User: A proline set within a helix marks this site on a DUF3168 domain-containing protein from Gammaproteobacteria.

The target is: MSYEAQLHALLAPLLQGRLYPDVPPEPVIYPCAVYQQMGGQSVWFNEGSTPEQKHARVQLTVWADSRAQANTLIREIEDQVCAGLPTAESFGAAIAVHEPLLHKYGARLDFGLWYVDP

The starting antibody Fv is: VH: QVQLVQSGAEVKKPGSSVKVSCKASGGSISGRSNMISWVRQAPGQGLEWMGGIIPSLGTPNYAQKFQGRVTITADESTSTAYMELSSLRSEDTAVYYCARNPHMRWFDVWGQGTTVTVSS VL: DIQMTQSPSSVSTSVGDRVTITCRASQDIYNFLAWYQQKPGKAPKLLIYDASTLQSGVPSRFSGSGSGTDFTLTISTLQPEDFATYYCQQYFGLSWTFGGGTKVDIK

Predicted starting complex, target first:
Amino acid sequence: MSYEAQLHALLAPLLQGRLYPDVPPEPVIYPCAVYQQMGGQSVWFNEGSTPEQKHARVQLTVWADSRAQANTLIREIEDQVCAGLPTAESFGAAIAVHEPLLHKYGARLDFGLWYVDP
Amino acid sequence: QVQLVQSGAEVKKPGSSVKVSCKASGGSISGRSNMISWVRQAPGQGLEWMGGIIPSLGTPNYAQKFQGRVTITADESTSTAYMELSSLRSEDTAVYYCARNPHMRWFDVWGQGTTVTVSS
Amino acid sequence: DIQMTQSPSSVSTSVGDRVTITCRASQDIYNFLAWYQQKPGKAPKLLIYDASTLQSGVPSRFSGSGSGTDFTLTISTLQPEDFATYYCQQYFGLSWTFGGGTKVDIK
């Protein structure tokens, strides 16, 4: 299962399906979340002995109508990822992002996710 | 030991609405990523998921079939979830269950059911 | 919403028999499938989650298998208390849809 499929399975209900790679479709409906792979690595085993495992560093950002809503969502997302993916890593505390021209509030967290390519 | 206790049976006329309550005892409905769902079963028929709510977020998810007729809410202070179904028809006659699905997955705790009868 | 097609709709069988029930999902749901038992007048009871994991307190005669779109519940040696209706349920994505049910009756 790809890391994208894992994130959608775990998180879509928190956002009523508004979870997107990179950018949300227009018109944007809030709250929503976007994710982007920032890096990762493949772990290779002895030739022909085990399936390749991959590691992705994924940045997830929620955008919401208030700071409180953004903070609640990012905490629920972290809880859901950690509960649903025991090998997942959460990197640091969520950071606040604000978009003044749109009057939207962001919260951002990075995850380390282990997966096997289909 | 969470138990879900539902409000009592109701008899309703077509065109009216019904609101069923579901109170958690021995615990709270408000655990992170916990969802409280509503599932109905018409006489002699199978189980049908209607929708659910994550109480900490207050935002519900609805089955496509019930979008526009069902409203699901939660009151964290009383550990109670509610389901309201409007524009009732005779085919809405069913037993309505609330159920807890932790981390938005399978239903591990069920209420006793509430019979709603819609007749003219 | 993801459609769950359950078969057979009913089976007449005897104590000691092996019973096999199948579910098919309209799309890949990986292993996000649960099985429930329901007796008349009662709420459903969870038997199996994540396609194959037995819930605590469920007898080992129950087993689940499959992934992707095709899933099976097996009762290896039917007991008198196993006459009931069985449902599959998927929890992938935005809906929590059930199969149509399989009634297991005494022959």

How do they meet?

Reply: All structures and outcomes here are a model's predictions, plausible but untested by experiment. H: and L: mark the heavy and light chains, target residues have no prefix, and numbering is sequential along each chain. Both chains reach that proline, P13. The heavy chain also covers L14 and the helix carrying E76, D79 and Q80, while the light chain extends toward M1.

User: H:N61 hydrogen-bonds to the P13 backbone, and L:Y30 rests on M1. What do H:N61D and L:Y30W do?

Reply: Predicted binding is far weaker, with no reliable placement of the antibody. Aspartate lacks asparagine's hydrogen-bond donor, which may matter, but the bulkier tryptophan could also be responsible.

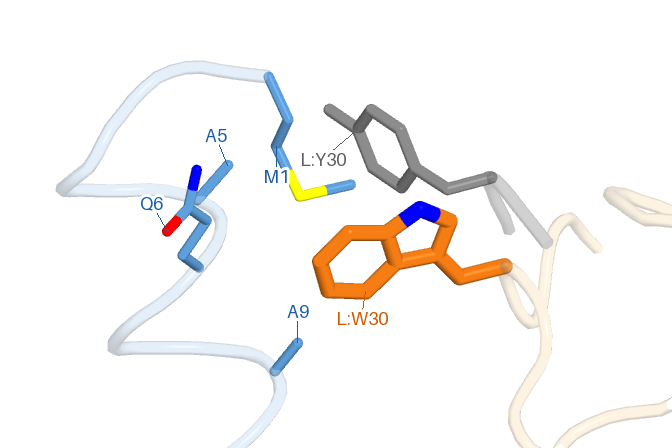
L:Y30W is shown near M1, A5, Q6 and A9, with the old side chain gray, the new one orange and target residues blue. Dashes in these pictures mark polar contacts in a single prediction; only those that persist from model to model count as bonds in the text.

User: What about H:I54V, H:N61Q and L:L94W? Besides the H:N61 bond, this involves H:I54 against L14 and L:L94 against A12, P13, Q16 and G17.

Reply: This step underperforms badly in silico. The binding geometry is uncertain, so contacts cannot tell us which size change is harmful.

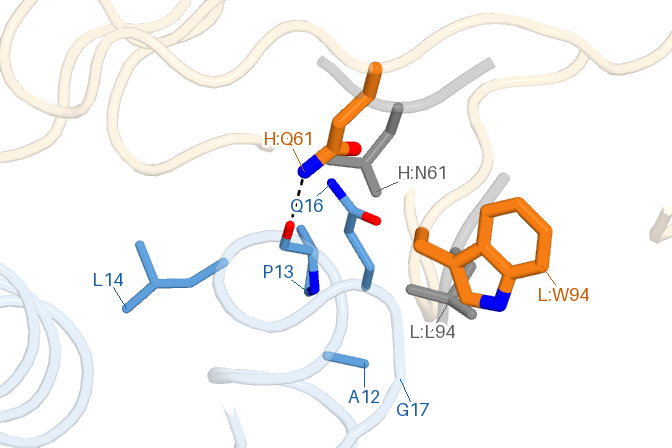
L:L94W and H:N61Q appear with A12, P13, L14, Q16 and G17.

User: H:L57 nestles among L14, T72, L73 and E76, and the H:P60 backbone bonds to Q16. How do H:L57Y and H:P60V fare?

Reply: They are predicted to weaken binding greatly, and no convincing complex emerges. Tyrosine may overfill the leucine's niche, although removing proline could also alter the loop.

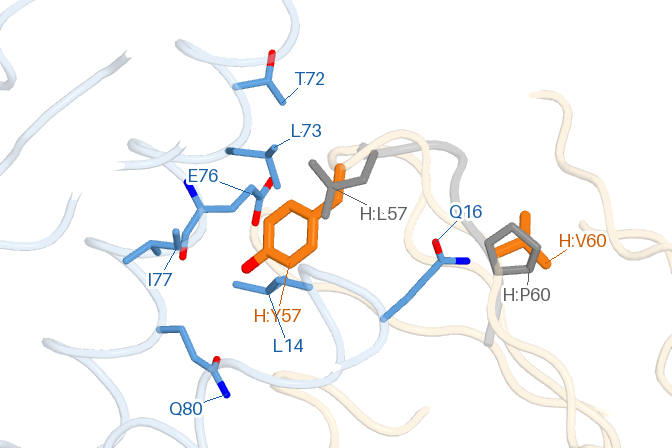
H:L57Y and H:P60V are overlaid on the earlier pose, near L14, Q16, L73 and E76.

User: H:M104 touches P13, L14 and Q80, while L:W96 lies against P13. What happens with H:M104V and L:W96R?

Reply: The pair outperforms the start in silico and becomes the parent sequence for further substitutions. Valine keeps only P13, which arginine merely grazes. L:F92 gains H8, and L:L94 loses P13. This sparser packing does not explain the gain, and neither substitution can be credited alone.

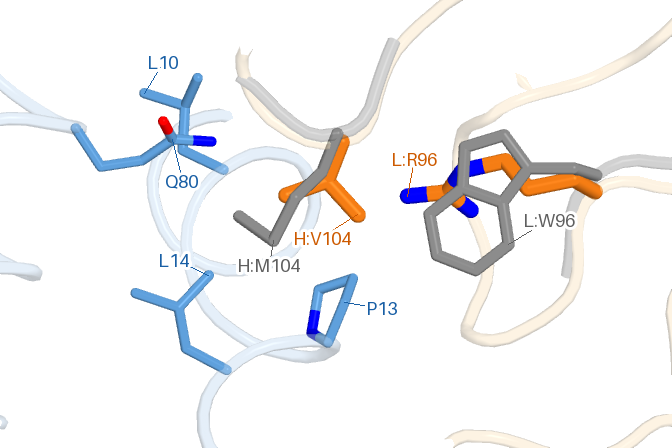
H:M104V and L:W96R are drawn with L10, P13, L14 and Q80.

User: And H:P60E with H:P102D? The first proline bonds to Q16 through its backbone, and the second has no lasting target contact.

Reply: Predicted binding is stronger, so both join the parent sequence. H:E60 keeps the backbone bond, and H:D102 still makes no stable contact. H:T59 now packs against L14 and bonds to its backbone, while H:R32 loses its packing against D79. Removing a proline may let CDR-H2 settle closer.

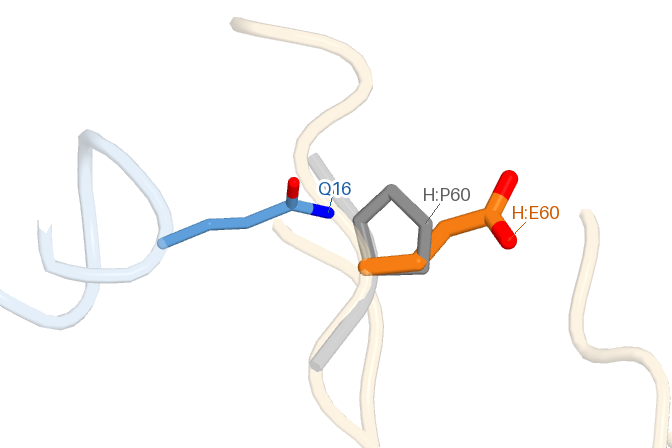
H:P60E is shown beside Q16.

User: In CDR-H3, H:H103 hydrogen-bonds to D79, bonds through its backbone to Q80 and touches A83, while H:V104 meets P13. What follows from H:H103Y and H:V104P?

Reply: The variant is far inferior by the score and has no dependable pose. Proline may distort the backbone beside the Q80 bond, or tyrosine may be too large.

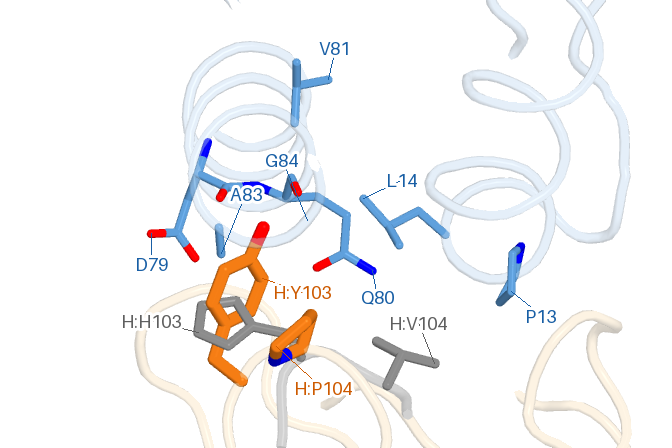
H:H103Y and H:V104P are overlaid on the earlier pose, near P13, D79, Q80 and A83.

User: L:Y30 now contacts M1 and A5, and L:G93 just brushes P13. What about L:Y30L with L:G93A?

Reply: Predicted binding is essentially unchanged, and the parent sequence stays. Leucine keeps M1, while alanine finds no steady partner. L:F32 trades M1 for L10, L:D28 reaches M1, and H:N61 packs against P13. The ring at L:30 seems dispensable.

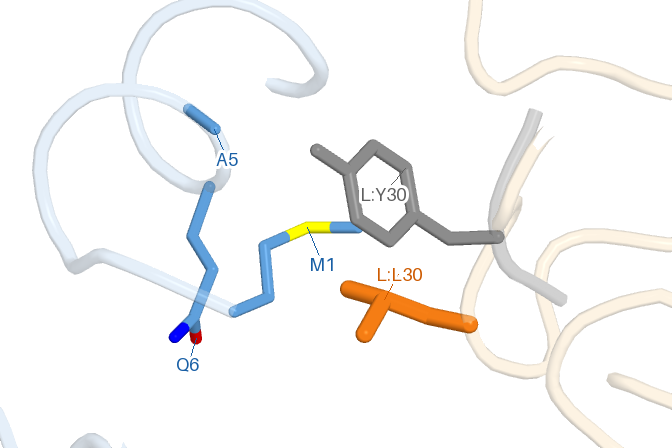
L:Y30L appears with M1, A5 and Q6.

User: H:S56 hydrogen-bonds to E76, H:T59 holds L14 and Q16, and L:F92 covers A9. How do H:S56G, H:T59L and L:F92I compare?

Reply: They underperform by a wide margin in silico. Isoleucine retains A9, but glycine and leucine only skim the target. The bonds to E76 and the L14 backbone disappear, as do those from H:E60 to Q16 and H:N61 to P13. Losing both hydroxyls plausibly unravels the polar network of CDR-H2.

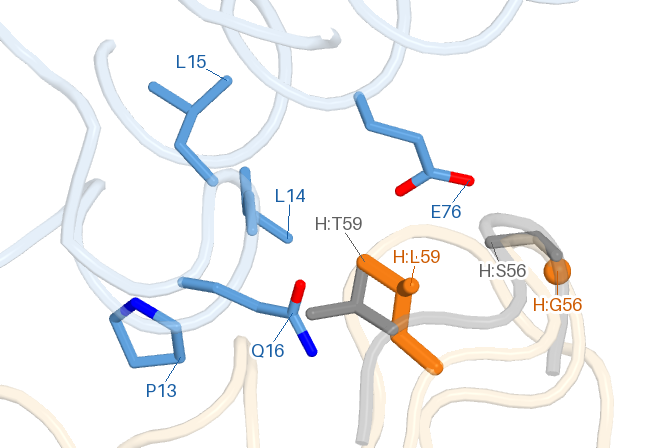
H:T59L and H:S56G are drawn with P13, L14, L15, Q16 and E76.

User: H:G31 grazes E76, and L:L94 lies over A12, Q16 and G17. What do H:G31L and L:L94W give?

Reply: This step is predicted to weaken binding. H:L31 has no consistent contact, and tryptophan keeps only A12. Its broad ring may fit poorly where the helix turns into a loop.

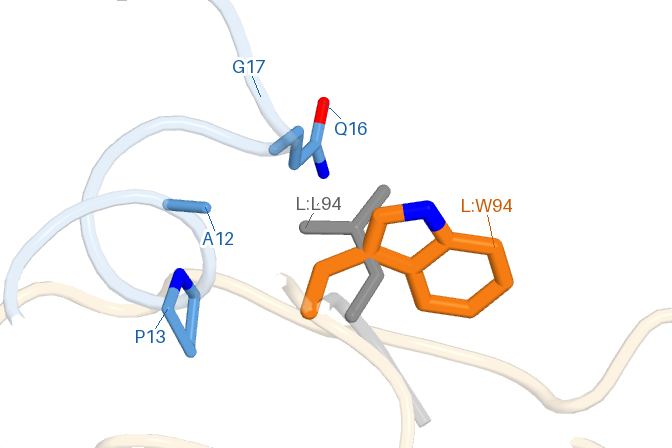
L:L94W is shown with A12, P13, Q16 and G17.

User: Suppose those same residues change through H:G31V and L:L94I, along with L:Y30I at the contact with M1 and A5?

Reply: That combination is superior by the score and becomes the parent sequence. L:I94 touches A12 and Q16, L:I30 keeps M1, and H:V31 has no regular partner. L:D28, L:F32 and H:N61 change contacts just as in the neutral L:Y30L step, so those shifts hardly explain the gain. Isoleucine may suit L:94, but its effect is not isolated.

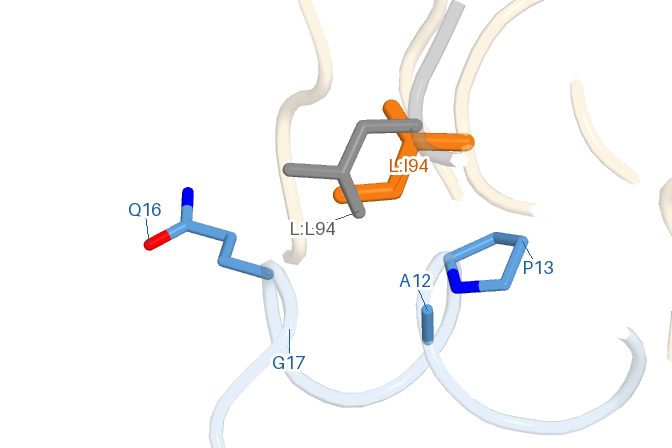
L:L94I appears beside A12, P13, Q16 and G17.

User: L:F32 now sits on L10, and L:F92 on M1 and A9. What about L:F32V with L:F92I?

Reply: Predicted binding is weaker. Valine loses L10, and isoleucine holds only A9. H:R105 gains A83, but H:S33 loses its D79 bond, H:T59 its L14 packing and L:D28 its M1 contact. The smaller side chains probably lack the rings' reach.

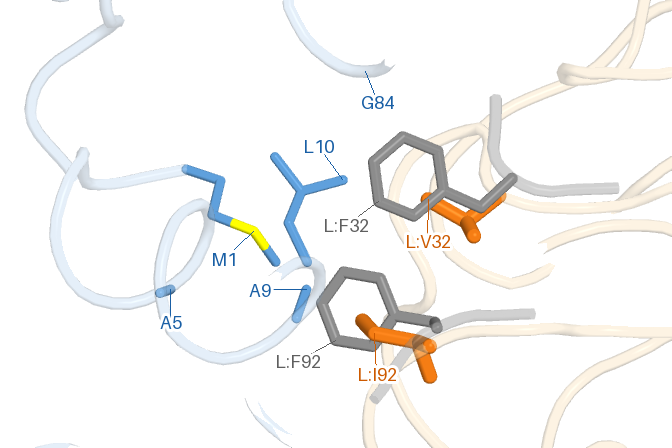
L:F92I and L:F32V are drawn with M1, A5, A9, L10 and G84.

User: H:L57 still lies among L14, T72, L73 and E76, and L:I94 meets A12 and Q16. How does H:L57Y fare alongside L:I94V?

Reply: It underperforms severely in silico, leaving no trustworthy pose. Both steps containing H:L57Y end this way, which suggests crowding by tyrosine, though neither tests it alone.

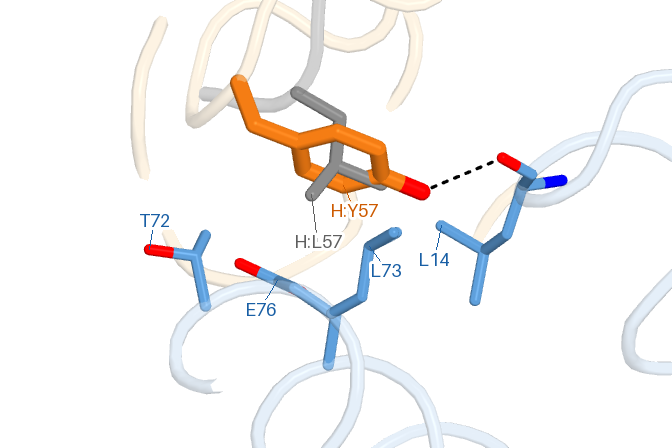
H:L57Y is shown among L14, T72, L73 and E76.

User: With L:I30 on M1 and L:F32 on L10, what do L:I30H and L:F32Y do?

Reply: They are about level by the score and are not carried forward. Histidine keeps M1, tyrosine touches A9 and L10, and H:R105 reaches A83. Keeping a ring at L:32 seems to preserve the packing.

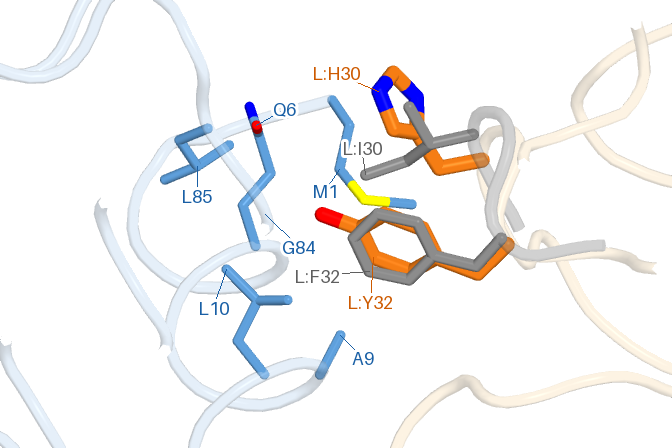
L:F32Y and L:I30H appear with M1, Q6, A9 and L10.

User: H:D102 lacks a steady contact, H:H103 engages Q80 and A83, and L:I94 touches A12 and Q16. What comes of H:D102P, H:H103R and L:I94A?

Reply: The result is inferior by the score. Proline also lacks a partner and arginine preserves the histidine's contacts, but alanine only brushes A12 and P13. H:S33 loses its bonds to E76 and D79. Reduced packing at L:94 or a reshaped CDR-H3 could be responsible.

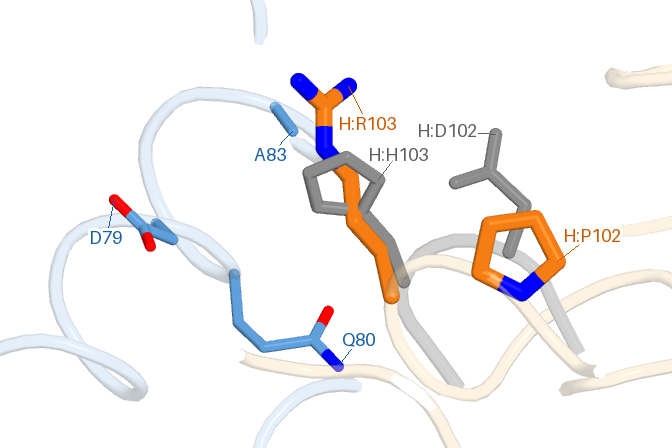
H:H103R and H:D102P are drawn with D79, Q80 and A83.

User: Which design is best overall?

Reply: It carries H:G31V, H:P60E, H:P102D, H:M104V, L:Y30I, L:L94I and L:W96R. Its predicted binding is far stronger than the starting design's, and its interface is modelled with confidence.

Its sequence is: VH: QVQLVQSGAEVKKPGSSVKVSCKASGGSISVRSNMISWVRQAPGQGLEWMGGIIPSLGTENYAQKFQGRVTITADESTSTAYMELSSLRSEDTAVYYCARNDHVRWFDVWGQGTTVTVSS VL: DIQMTQSPSSVSTSVGDRVTITCRASQDIINFLAWYQQKPGKAPKLLIYDASTLQSGVPSRFSGSGSGTDFTLTISTLQPEDFATYYCQQYFGISRTFGGGTKVDIK

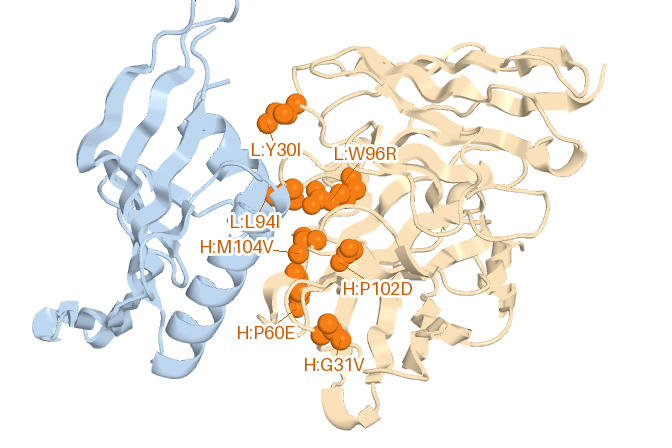
The whole complex shows the target in pale blue, the binder in pale orange and side chains that differ from the start as orange spheres.

User: What does this target want from a binder?

Reply: The predictions favor aliphatic side chains around L14, as with H:I54 and H:L57, bordered by small polar ones: H:S56 for E76, and H:T59 and H:N61 for the L14 and P13 backbones. H:R32 forms a salt bridge with D79, H:S33 bonds to E76 and D79, and the H:H103 backbone holds Q80. Valine at H:104 is enough to cover P13.

On the light chain, they favor rings at L:32 and L:92 against M1, A9 and L10, and a medium branched side chain at L:94, while L:30 tolerates variety. They argue against tyrosine at H:57, tryptophan at L:94, shrinking both light-chain rings and stripping the CDR-H2 hydroxyls. Every step combines substitutions, so each single-position preference remains an inference.